Researcher: The target is an anti-sigma factor antagonist from Planctomycetota: MPYSLSKHGAAVVAHLTGTVSGSDWVKLIDDLDELIGRGPSRVVLDLTDLESIDSSGLGSIVQLVSRCRMRGSAVGIANPNAFVTGVLEVTRLDQWIGVSKTVDQAIADVGMTS

The starting antibody Fv, numbered sequentially along each chain, is: VH: QVQLVQSGAEVKKPGASVKVSCKASGYTFTSHAIHWVRQAPGQGLEYMGWISGEDGVTNYAQKFQGRVTMTRDTSISTVYMEVRRLRSDDTAVYYCATDLTDGDVWGQGTLVTVSS VL: DIVMTQSPSSLSASVGDRVTITCRASQNILIFLHWYQHEPGKAPKLLIYAASNLQGGVTSRFSGSGSGTDFTLTISTLQPEDFATYYCLQAYDSQPTFGGGTKVDIK

Predicted complex (target, then binder):
């Protein structure tokens, strides 16, 4: 899975592209885990260009969110497509993780958590 | 207040079709999916599928693939669920539901009776 | 399809009892299991989402636990309003499926 990490103030934005498998998420989680341990405590998953997500990807999101929350980090999701949105709704991940229409809104939302 | 209001009860013969509507209000319709669940008399709940309010993408349970069509009309915030080639075992109460951040909202249910 | 097996199919209990209901999935579904309450004449109501998360507005007498294949719904102190049928729903794959339900009757 291609992804890029960028800093936006105190937030880290992970821009995900294409189709995601479980092994791809392991790499992303490891990179974020290392970066979060050294710096910002706010994470946004930018799903603008993510086409689909499978059950192993869902498990990896759960792992990422759990790790972030254990360290006091807030995490949010930005701009999923309609299919990914439906998956997030049926799994109730959208209740568990904040979902925003734009990356800027997601950054603002994670910045409001204590 | 968030509401889902469904169309009224229907009586149909085997082989006919039924189209149940679900009108949403009190939230941003295009930001959420509408899910459909049914319950036949004396039976448990059965998941049917969902439709995106945003772009109309659907996901149907395999049992219903080919017999069920879900559509939406964003101008009136309404979803339609149609079951074709009805059989007596399609007799059920049909519910629409949406998952909002602060909880589920369900329609009141629509009884569809299929009898000769 | 992922088969969800609920136990028991029915039970009788008294007000004040601790009630435990189980669901077993035919394969690992991680935490993607929801619990619903269904009273006759009403729409279903979400109680617990993602195995253990209490839905807002739901009394804390309800709790959920488990992951993988085995899940439990517990009612710590049964109240008159808790007499209903309870369903689990797996949402792990693109084909969500309900368990068969557990009817809780007053003794």
């Amino acid at each position: 899975m291609p992804y890029s990490l960028s800093k936006h103030g105190a937030a880290v934005v992970a821009h995900l592209t294409g189709t995601v498998s479980g092994s791809d998420w392991v790499k992303l989680i490891d990179d974020l885990d290392e970066l979060i341990g050294r710096g910002p405590s706010r994470v946004v998953l930018d799903l603008t260009d993510l086409e689909s997500i499978d059950s192993s990807g869902l498990g990896s999101i759960v792992q990422l969110v759990s790790r972030c929350r254990m360290r006091g980090s807030a995490v949010g999701i930005a701009n999923p497509n309609a299919f990914v949105t439906g998956v997030l709704e049926v799994t109730r991940l959208d209740q568990w993780i904040g979902v925003s229409k734009t990356v800027d809104q997601a950054i603002a939302d994670v910045g409001m958590t204590s | 207040q968030v509401q889902l209001v469904q169309s009224g009860a229907e009586v149909k013969k085997p082989g006919a079709s039924v189209k149940v509507s679900c009108k949403a209000s009190g939230y941003t319709f295009t930001s959420h999916a509408i899910h459909w669940v049914r319950q036949a008399p004396g039976q448990g709940l059965e998941y049917m599928g969902w439709i995106s309010g945003e772009d109309g993408v659907t996901n149907y349970a395999q049992k219903f693939q080919g017999r069920v069509t879900m559509t939406r009309d964003t101008s009136i915030s309404t979803v339609y669920m149609e079951v074709r080639r009805l059989r007596s075992d399609d007799t059920a109460v049909y519910y629409c539901a949406t998952d909002l951040t602060d909880g589920d909202v369900w329609g009141q249910g629509t009884l569809v009776t299929v009898s000769s | 399809d992922i088969v969800m097996t609920q136990s028991p199919s029915s039970l009788s209990a008294s007000v004040g009892d601790r009630v435990t209901i189980t669901c077993r999935a035919s394969q690992n579904i991680l935490i993607f299991l929801h619990w619903y309450q269904h009273e006759p004449g009403k729409a279903p109501k979400l109680l617990i989402y993602a195995a253990s998360n209490l839905q807002g507005g739901v009394t804390s007498r309800f709790s959920g636990s488990g992951s993988g294949t085995d899940f439990t719904l517990t009612i710590s102190t049964l109240q008159p309003e808790d007499f209903a049928t309870y369903y689990c729903l797996q949402a792990y794959d693109s084909q969500p499926t309900f368990g068969g339900g557990t009817k809780v009757d007053i003794k």

Modeller: All structures and binding effects here are computational predictions, not experimental measurements.

Researcher: Does the heavy-chain G103S + light-chain Y49L variant hold on to the target more tightly?

Modeller: Heavy-chain G103 in CDR-H3 grazes target Q95, while light-chain Y49, a framework residue, lies against target R92, Q95 and W96. Seemingly not; the predicted grip loosens greatly, and the starting design remains the running best. No reliable pose emerges. Losing the aromatic ring may matter, but the two effects cannot be separated.

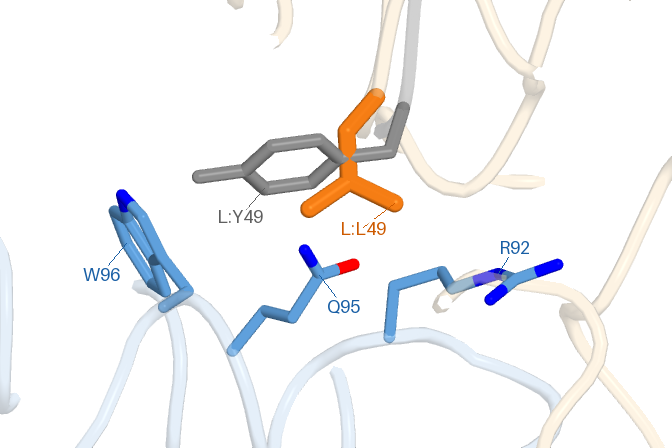
Light-chain Y49L is overlaid on the earlier pose, with the old side chain gray, the new one orange, and target R92, Q95 and W96 blue. These views use one predicted model apiece and draw its polar contacts as dashes; a bond that most other predictions lack is treated as absent in the text.

Researcher: Classify the effect of light-chain Y49H alone on affinity: enhancing, neutral or detrimental?

Modeller: This replaces the same tyrosine over target R92, Q95 and W96. The prediction is strongly detrimental, with no dependable pose. Histidine is aromatic, but probably too small and polar to cover that patch.

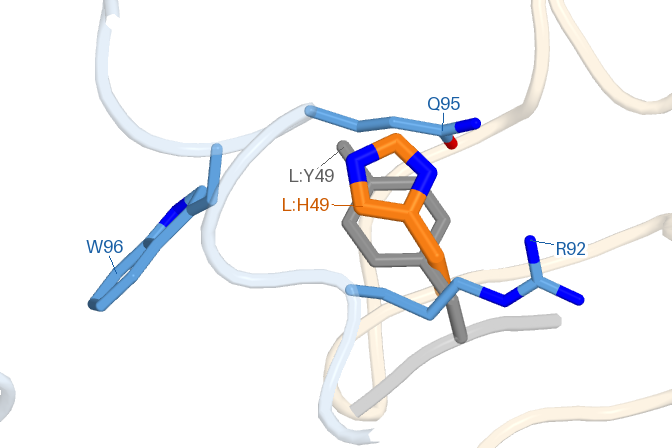
Light-chain Y49H is shown with target R92, Q95 and W96.

Researcher: Does heavy-chain T30W+V57L+T101Q make the binder stick better?

Modeller: T30 in CDR-H1 has no steady contact, V57 in CDR-H2 rests on target A82, and T101 in CDR-H3 brushes target Q95. No, predicted binding is worse. The new side chains cannot be placed with confidence, and no single substitution can be blamed.

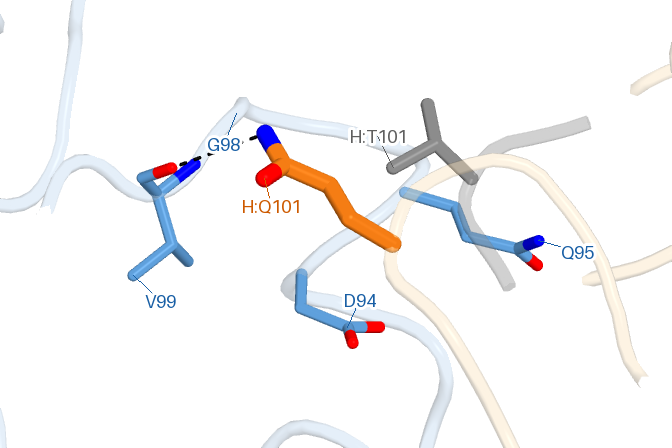
Heavy-chain T101Q is shown with target D94, Q95, G98 and V99.

Researcher: Tell me whether the light-chain F32I variant gains or loses affinity.

Modeller: F32 in CDR-L1 nestles among target L58, V62, T91 and L93. The variant loses predicted affinity, and its pose is uncertain. Isoleucine is still hydrophobic, so this largely nonpolar patch seems to need the ring's breadth too.

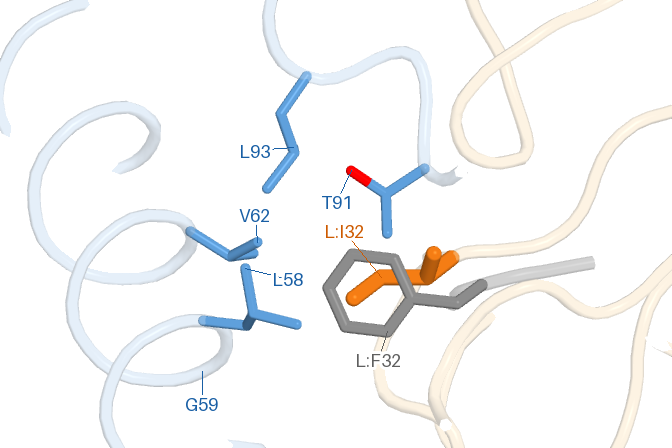
Light-chain F32I is shown with target L58, V62, T91 and L93.

Researcher: Would heavy-chain D104G bind any differently from the running best?

Modeller: D104 in CDR-H3 forms a salt bridge with R92, on a target loop. Yes, it is expected to bind far more weakly. No trustworthy pose results, but glycine has no carboxylate to offer the arginine, and may also loosen the CDR.

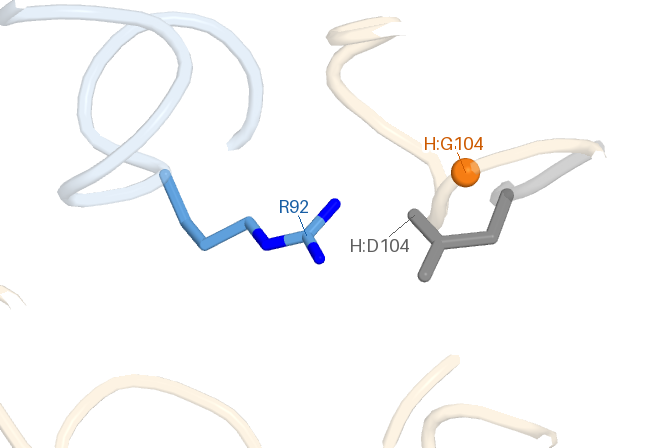
Heavy-chain D104G is overlaid on the earlier pose beside target R92.

Researcher: How would heavy-chain S31G+D55Y+G103Y change the interaction?

Modeller: All three make only glancing contacts: S31 in CDR-H1 with target T85, E89 and K101, D55 in CDR-H2 with target A82, and G103 with target Q95. The modelled interaction weakens sharply, without a settled pose. The bulky tyrosines might crowd the interface, though the old contacts do not explain the loss.

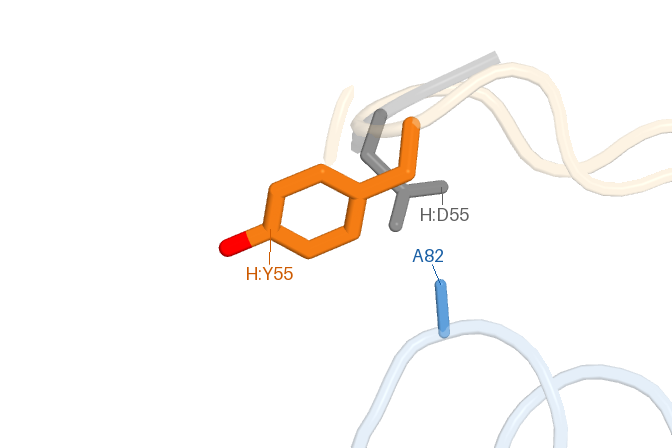
Heavy-chain D55Y is shown with target A82.

Researcher: Does heavy-chain S31D+V57S + light-chain Y92F hold the target more tightly?

Modeller: Heavy-chain S31 skims target T85, E89 and K101, and heavy-chain V57 rests on target A82. Light-chain Y92 in CDR-L3 touches and hydrogen-bonds to target S55. Seemingly yes; predicted binding improves, and this becomes the running best.

Heavy-chain D31 forms a salt bridge with target K101, while heavy-chain S57 only brushes target A82 and F83. Light-chain F92 stays against target S55 without the hydrogen bond. Elsewhere, heavy-chain E54 and D55 settle onto target A82, light-chain I31 reaches target W96, and heavy-chain D99 loses its packing with target R92. The new charge pair plausibly helps, but its contribution is not isolated.

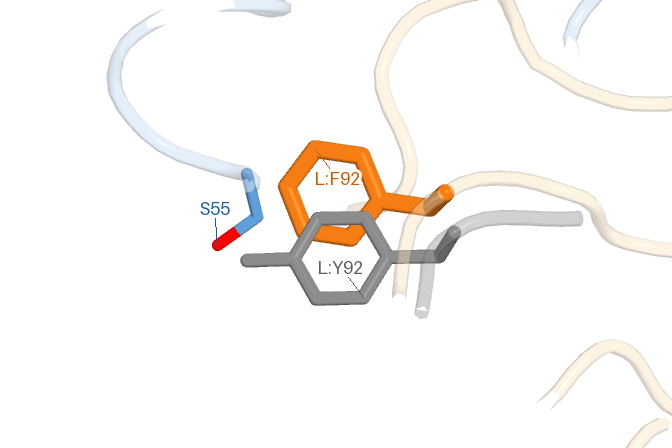
Light-chain Y92F is shown with target S55.

Researcher: On that background, is heavy-chain D55Y+G103S + light-chain Y49R enhancing, neutral or detrimental?

Modeller: Heavy-chain D55 now sits against target A82, heavy-chain G103 grazes target Q95, and light-chain Y49 covers target R92, Q95 and W96. It is computed to be very detrimental, with no reliable pose. An arginine beside target R92 could be repelled, though the other substitutions may contribute.

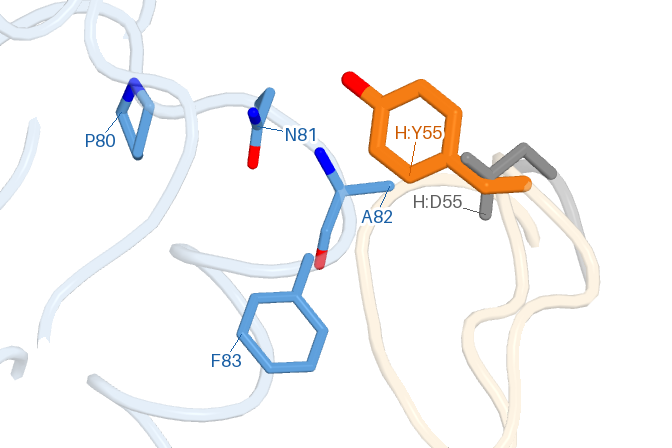
Heavy-chain D55Y is overlaid on the earlier pose near target P80, N81, A82 and F83.

Researcher: Does light-chain Y49E make the binder stick better?

Modeller: Again the tyrosine against target R92, Q95 and W96 is replaced. No, predicted binding is much worse, and the pose is unresolved. Although glutamate could in principle pair with the arginine, charge apparently cannot stand in for a broad aromatic face.

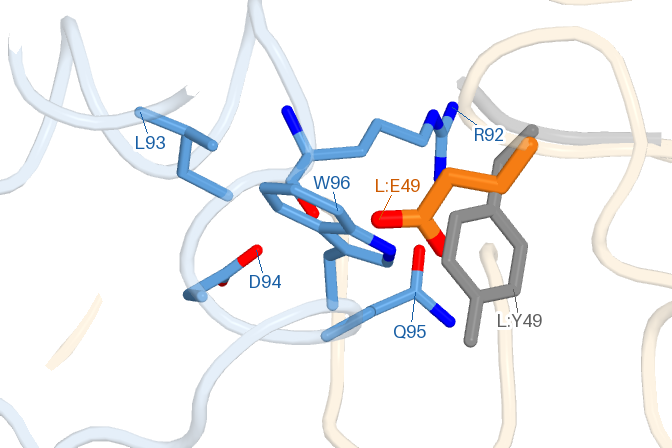
Light-chain Y49E is overlaid on the earlier pose beside target R92 through W96.

Researcher: Tell me whether light-chain F32T gains or loses affinity.

Modeller: The phenylalanine contacts target L58, V62, T91 and L93. The design loses a great deal of predicted affinity and has no dependable pose. Threonine, like isoleucine, lacks the ring, and its hydroxyl probably suits these nonpolar neighbours poorly.

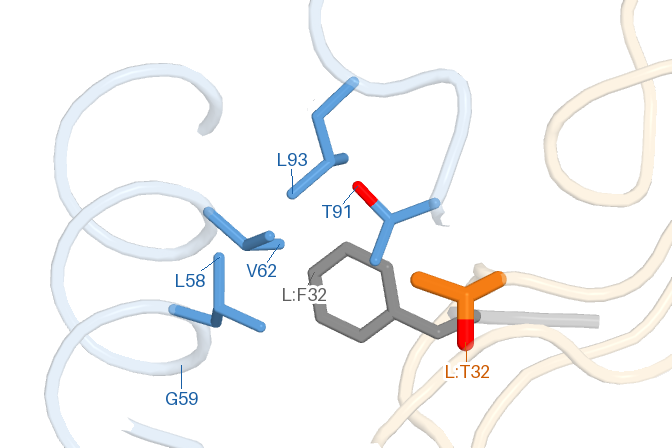
Light-chain F32T is shown with target L58, V62, T91 and L93.

Researcher: Would heavy-chain E54R+D104N + light-chain F92E bind any differently from the running best?

Modeller: Heavy-chain E54 in CDR-H2 leans on target A82, heavy-chain D104 pairs with target R92, and light-chain F92 touches target S55. Yes, far more weakly in the prediction.

Heavy-chain R54 keeps the contact with target A82 and hydrogen-bonds to target T85 and the backbone of target P80. Light-chain E92 adds a hydrogen bond to target S55. However, heavy-chain N104 has no steady contact, and light-chain I31 leaves target W96. The lost salt bridge likely outweighs the new bonds, consistent with heavy-chain D104G.

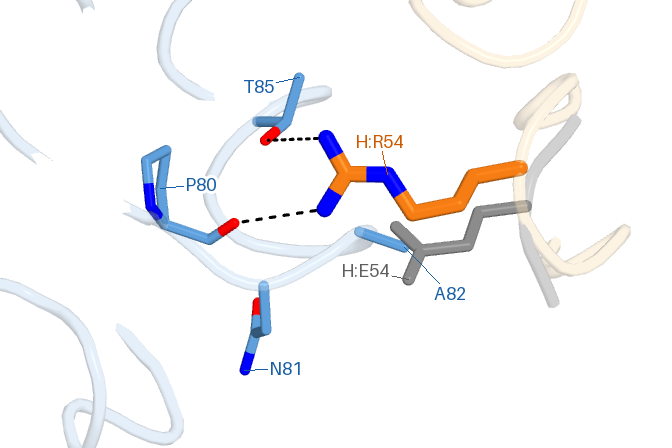
Heavy-chain E54R is shown with target P80, N81, A82 and T85.

Researcher: How would heavy-chain T101I change the interaction?

Modeller: The threonine only brushes target Q95. The substitution is predicted to weaken binding. Isoleucine finds no steady contact, although heavy-chain D99 regains packing against target R92. These contacts do not readily explain the decline.

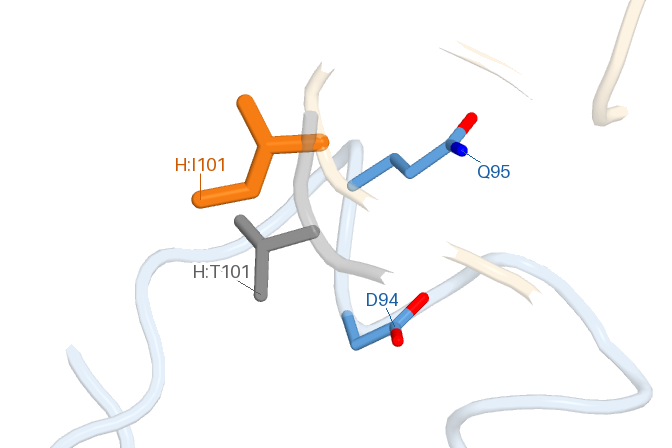
Heavy-chain T101I is shown with target D94 and Q95.

Researcher: Does the light-chain I31T+N53E variant hold on more tightly?

Modeller: I31 in CDR-L1 lies against target V62 and W96, and N53 in CDR-L2 skims that tryptophan. Seemingly not; the modelled grip is far looser, with no clear pose. Greater polarity beside these hydrophobic residues may be costly, but neither substitution is seen alone.

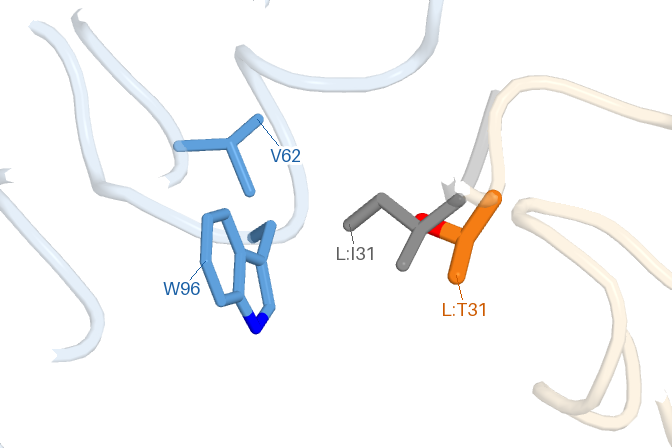
Light-chain I31T is shown with target V62 and W96.

Researcher: Classify heavy-chain D55R: enhancing, neutral or detrimental?

Modeller: The aspartate rests on target A82. The predicted effect is severely detrimental, and no reliable pose emerges. Arginine's bulk or reversed charge might disturb how CDR-H2 sits, though one alanine contact cannot establish why.

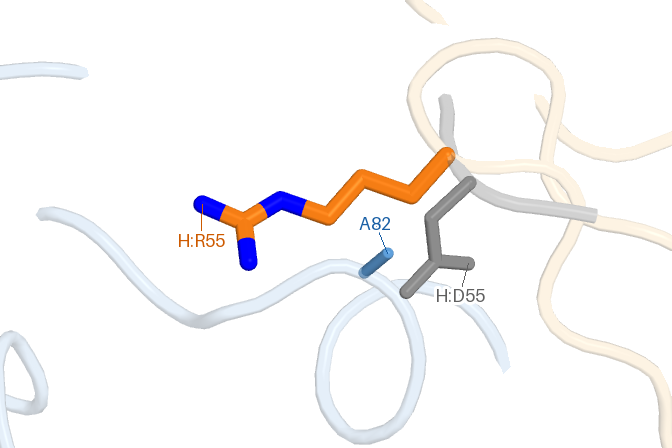
Heavy-chain D55R is shown with target A82.

Researcher: Does heavy-chain D55L + light-chain H34E+F92H improve sticking to the target?

Modeller: Heavy-chain D55 touches target A82, and light-chain F92 target S55. Light-chain H34 in CDR-L1 hydrogen-bonds to the backbone of target V90 and presses against target T91 and R92. No, computed binding is much worse, and the pose is uncertain. Charged glutamate cannot donate a hydrogen bond as histidine can, which is one possible cause among several.

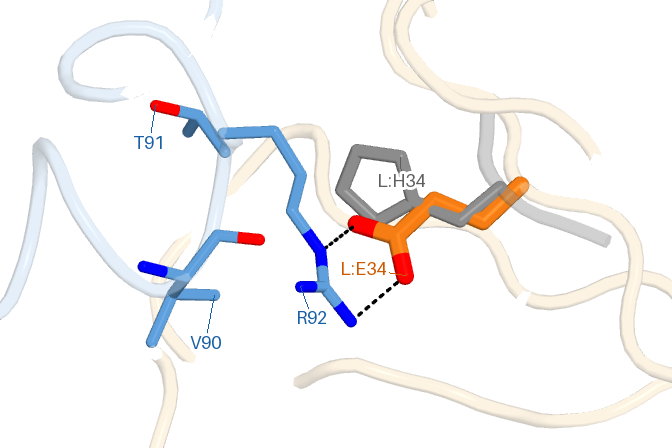
Light-chain H34E is shown with target V90, T91 and R92.

Researcher: Does heavy-chain S57D gain or lose affinity?

Modeller: The serine lightly touches target A82 and F83. The design loses predicted affinity. The new aspartate makes no steady contact, and heavy-chain D55 comes away from target A82. Another acid near heavy-chain E54 and D55 may shift the loop off this nonpolar patch.

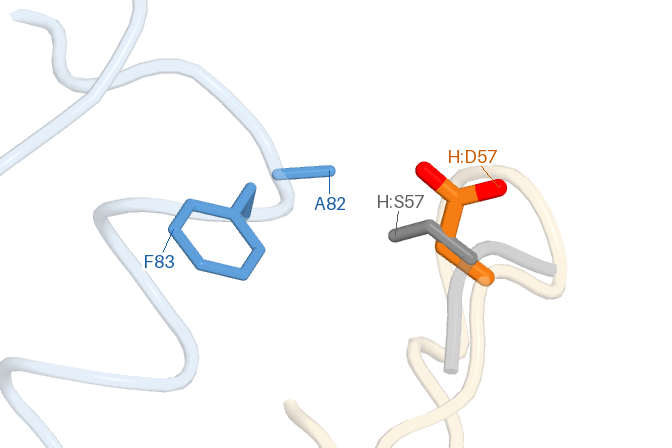
Heavy-chain S57D is shown with target A82 and F83.

Researcher: Would heavy-chain D99E bind any differently from the running best?

Modeller: D99 in CDR-H3 forms a salt bridge with target R92 but lies close to the like charge of target D94. Yes, it is predicted to bind more strongly, and becomes the running best. Glutamate keeps the bridge and adds packing against target E89, though its charge is now near both target E89 and D94. The extra methylene may improve the fit enough to offset that repulsion.

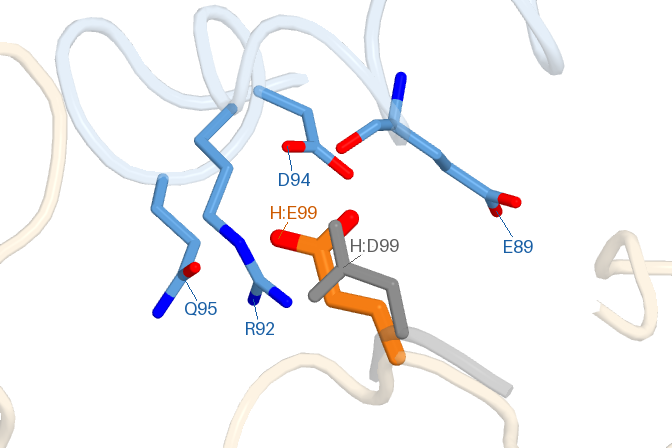
Heavy-chain D99E is shown with target E89, R92, D94 and Q95.

Researcher: How would heavy-chain E99L + light-chain D93N change the interaction?

Modeller: Heavy-chain E99 pairs with target R92, touches target E89 and lies near target D94. Light-chain D93 in CDR-L3 has no steady contact. The predicted interaction strengthens, and both substitutions are kept.

Heavy-chain L99 lies against target R92, while light-chain N93 still makes no steady contact. Heavy-chain H35 gains a hydrogen bond to target E89, and heavy-chain T101 closes onto target D94 and Q95. Leucine plausibly trades a salt bridge for nonpolar packing and relief from repulsion, although the light-chain substitution could also contribute.

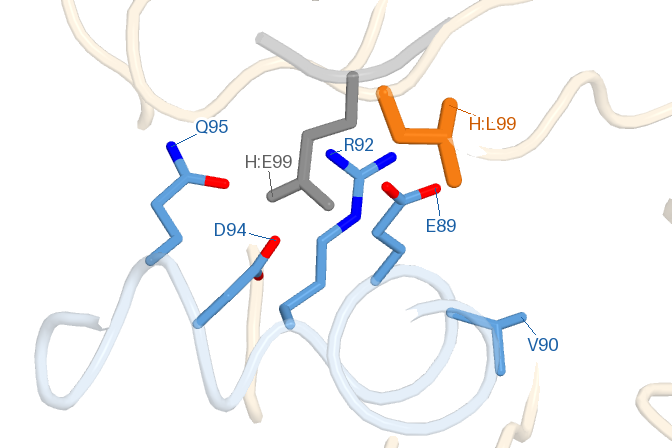
Heavy-chain E99L is shown with target E89, V90, R92, D94 and Q95.

Researcher: Which design is best overall?

Modeller: The one carrying heavy-chain S31D+V57S+D99L and light-chain Y92F+D93N, which is predicted to bind far better than the start and has a confidently modelled interface.

Its sequence is: VH: QVQLVQSGAEVKKPGASVKVSCKASGYTFTDHAIHWVRQAPGQGLEYMGWISGEDGSTNYAQKFQGRVTMTRDTSISTVYMEVRRLRSDDTAVYYCATLLTDGDVWGQGTLVTVSS VL: DIVMTQSPSSLSASVGDRVTITCRASQNILIFLHWYQHEPGKAPKLLIYAASNLQGGVTSRFSGSGSGTDFTLTISTLQPEDFATYYCLQAFNSQPTFGGGTKVDIK

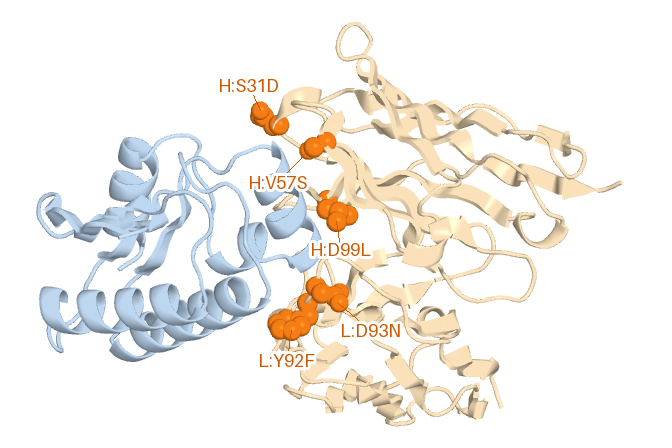
The final complex shows the target in pale blue and the binder in pale orange, with side chains that differ from the start as orange spheres.

Researcher: What does this target want from a binder?

Modeller: The predictions favor enclosing target R92, with an aspartate at heavy-chain 104 for the salt bridge, a hydrogen bond from light-chain Y36, and packing from light-chain H34, L46 and Y49. At heavy-chain 99, close to acidic target E89 and D94, the best design uses neutral leucine.

They also favor broad aromatic rings: light-chain Y49 over target R92, Q95 and W96, and light-chain F32 against target L58, V62, T91 and L93, with hydrophobic light-chain I31 alongside. Heavy-chain H32, H35 and the A33 backbone hydrogen-bond to target E89, and threonine at heavy-chain 101 fits beside target D94 and Q95. An acid at heavy-chain 31 can pair with target K101, though its separate benefit is uncertain.

The predictions disfavor replacing either ring, removing the charge at heavy-chain 104, adding an acid at heavy-chain 57, or putting isoleucine at heavy-chain 101. Larger residues at heavy-chain 55 also look unfavorable, although only arginine is seen there in isolation.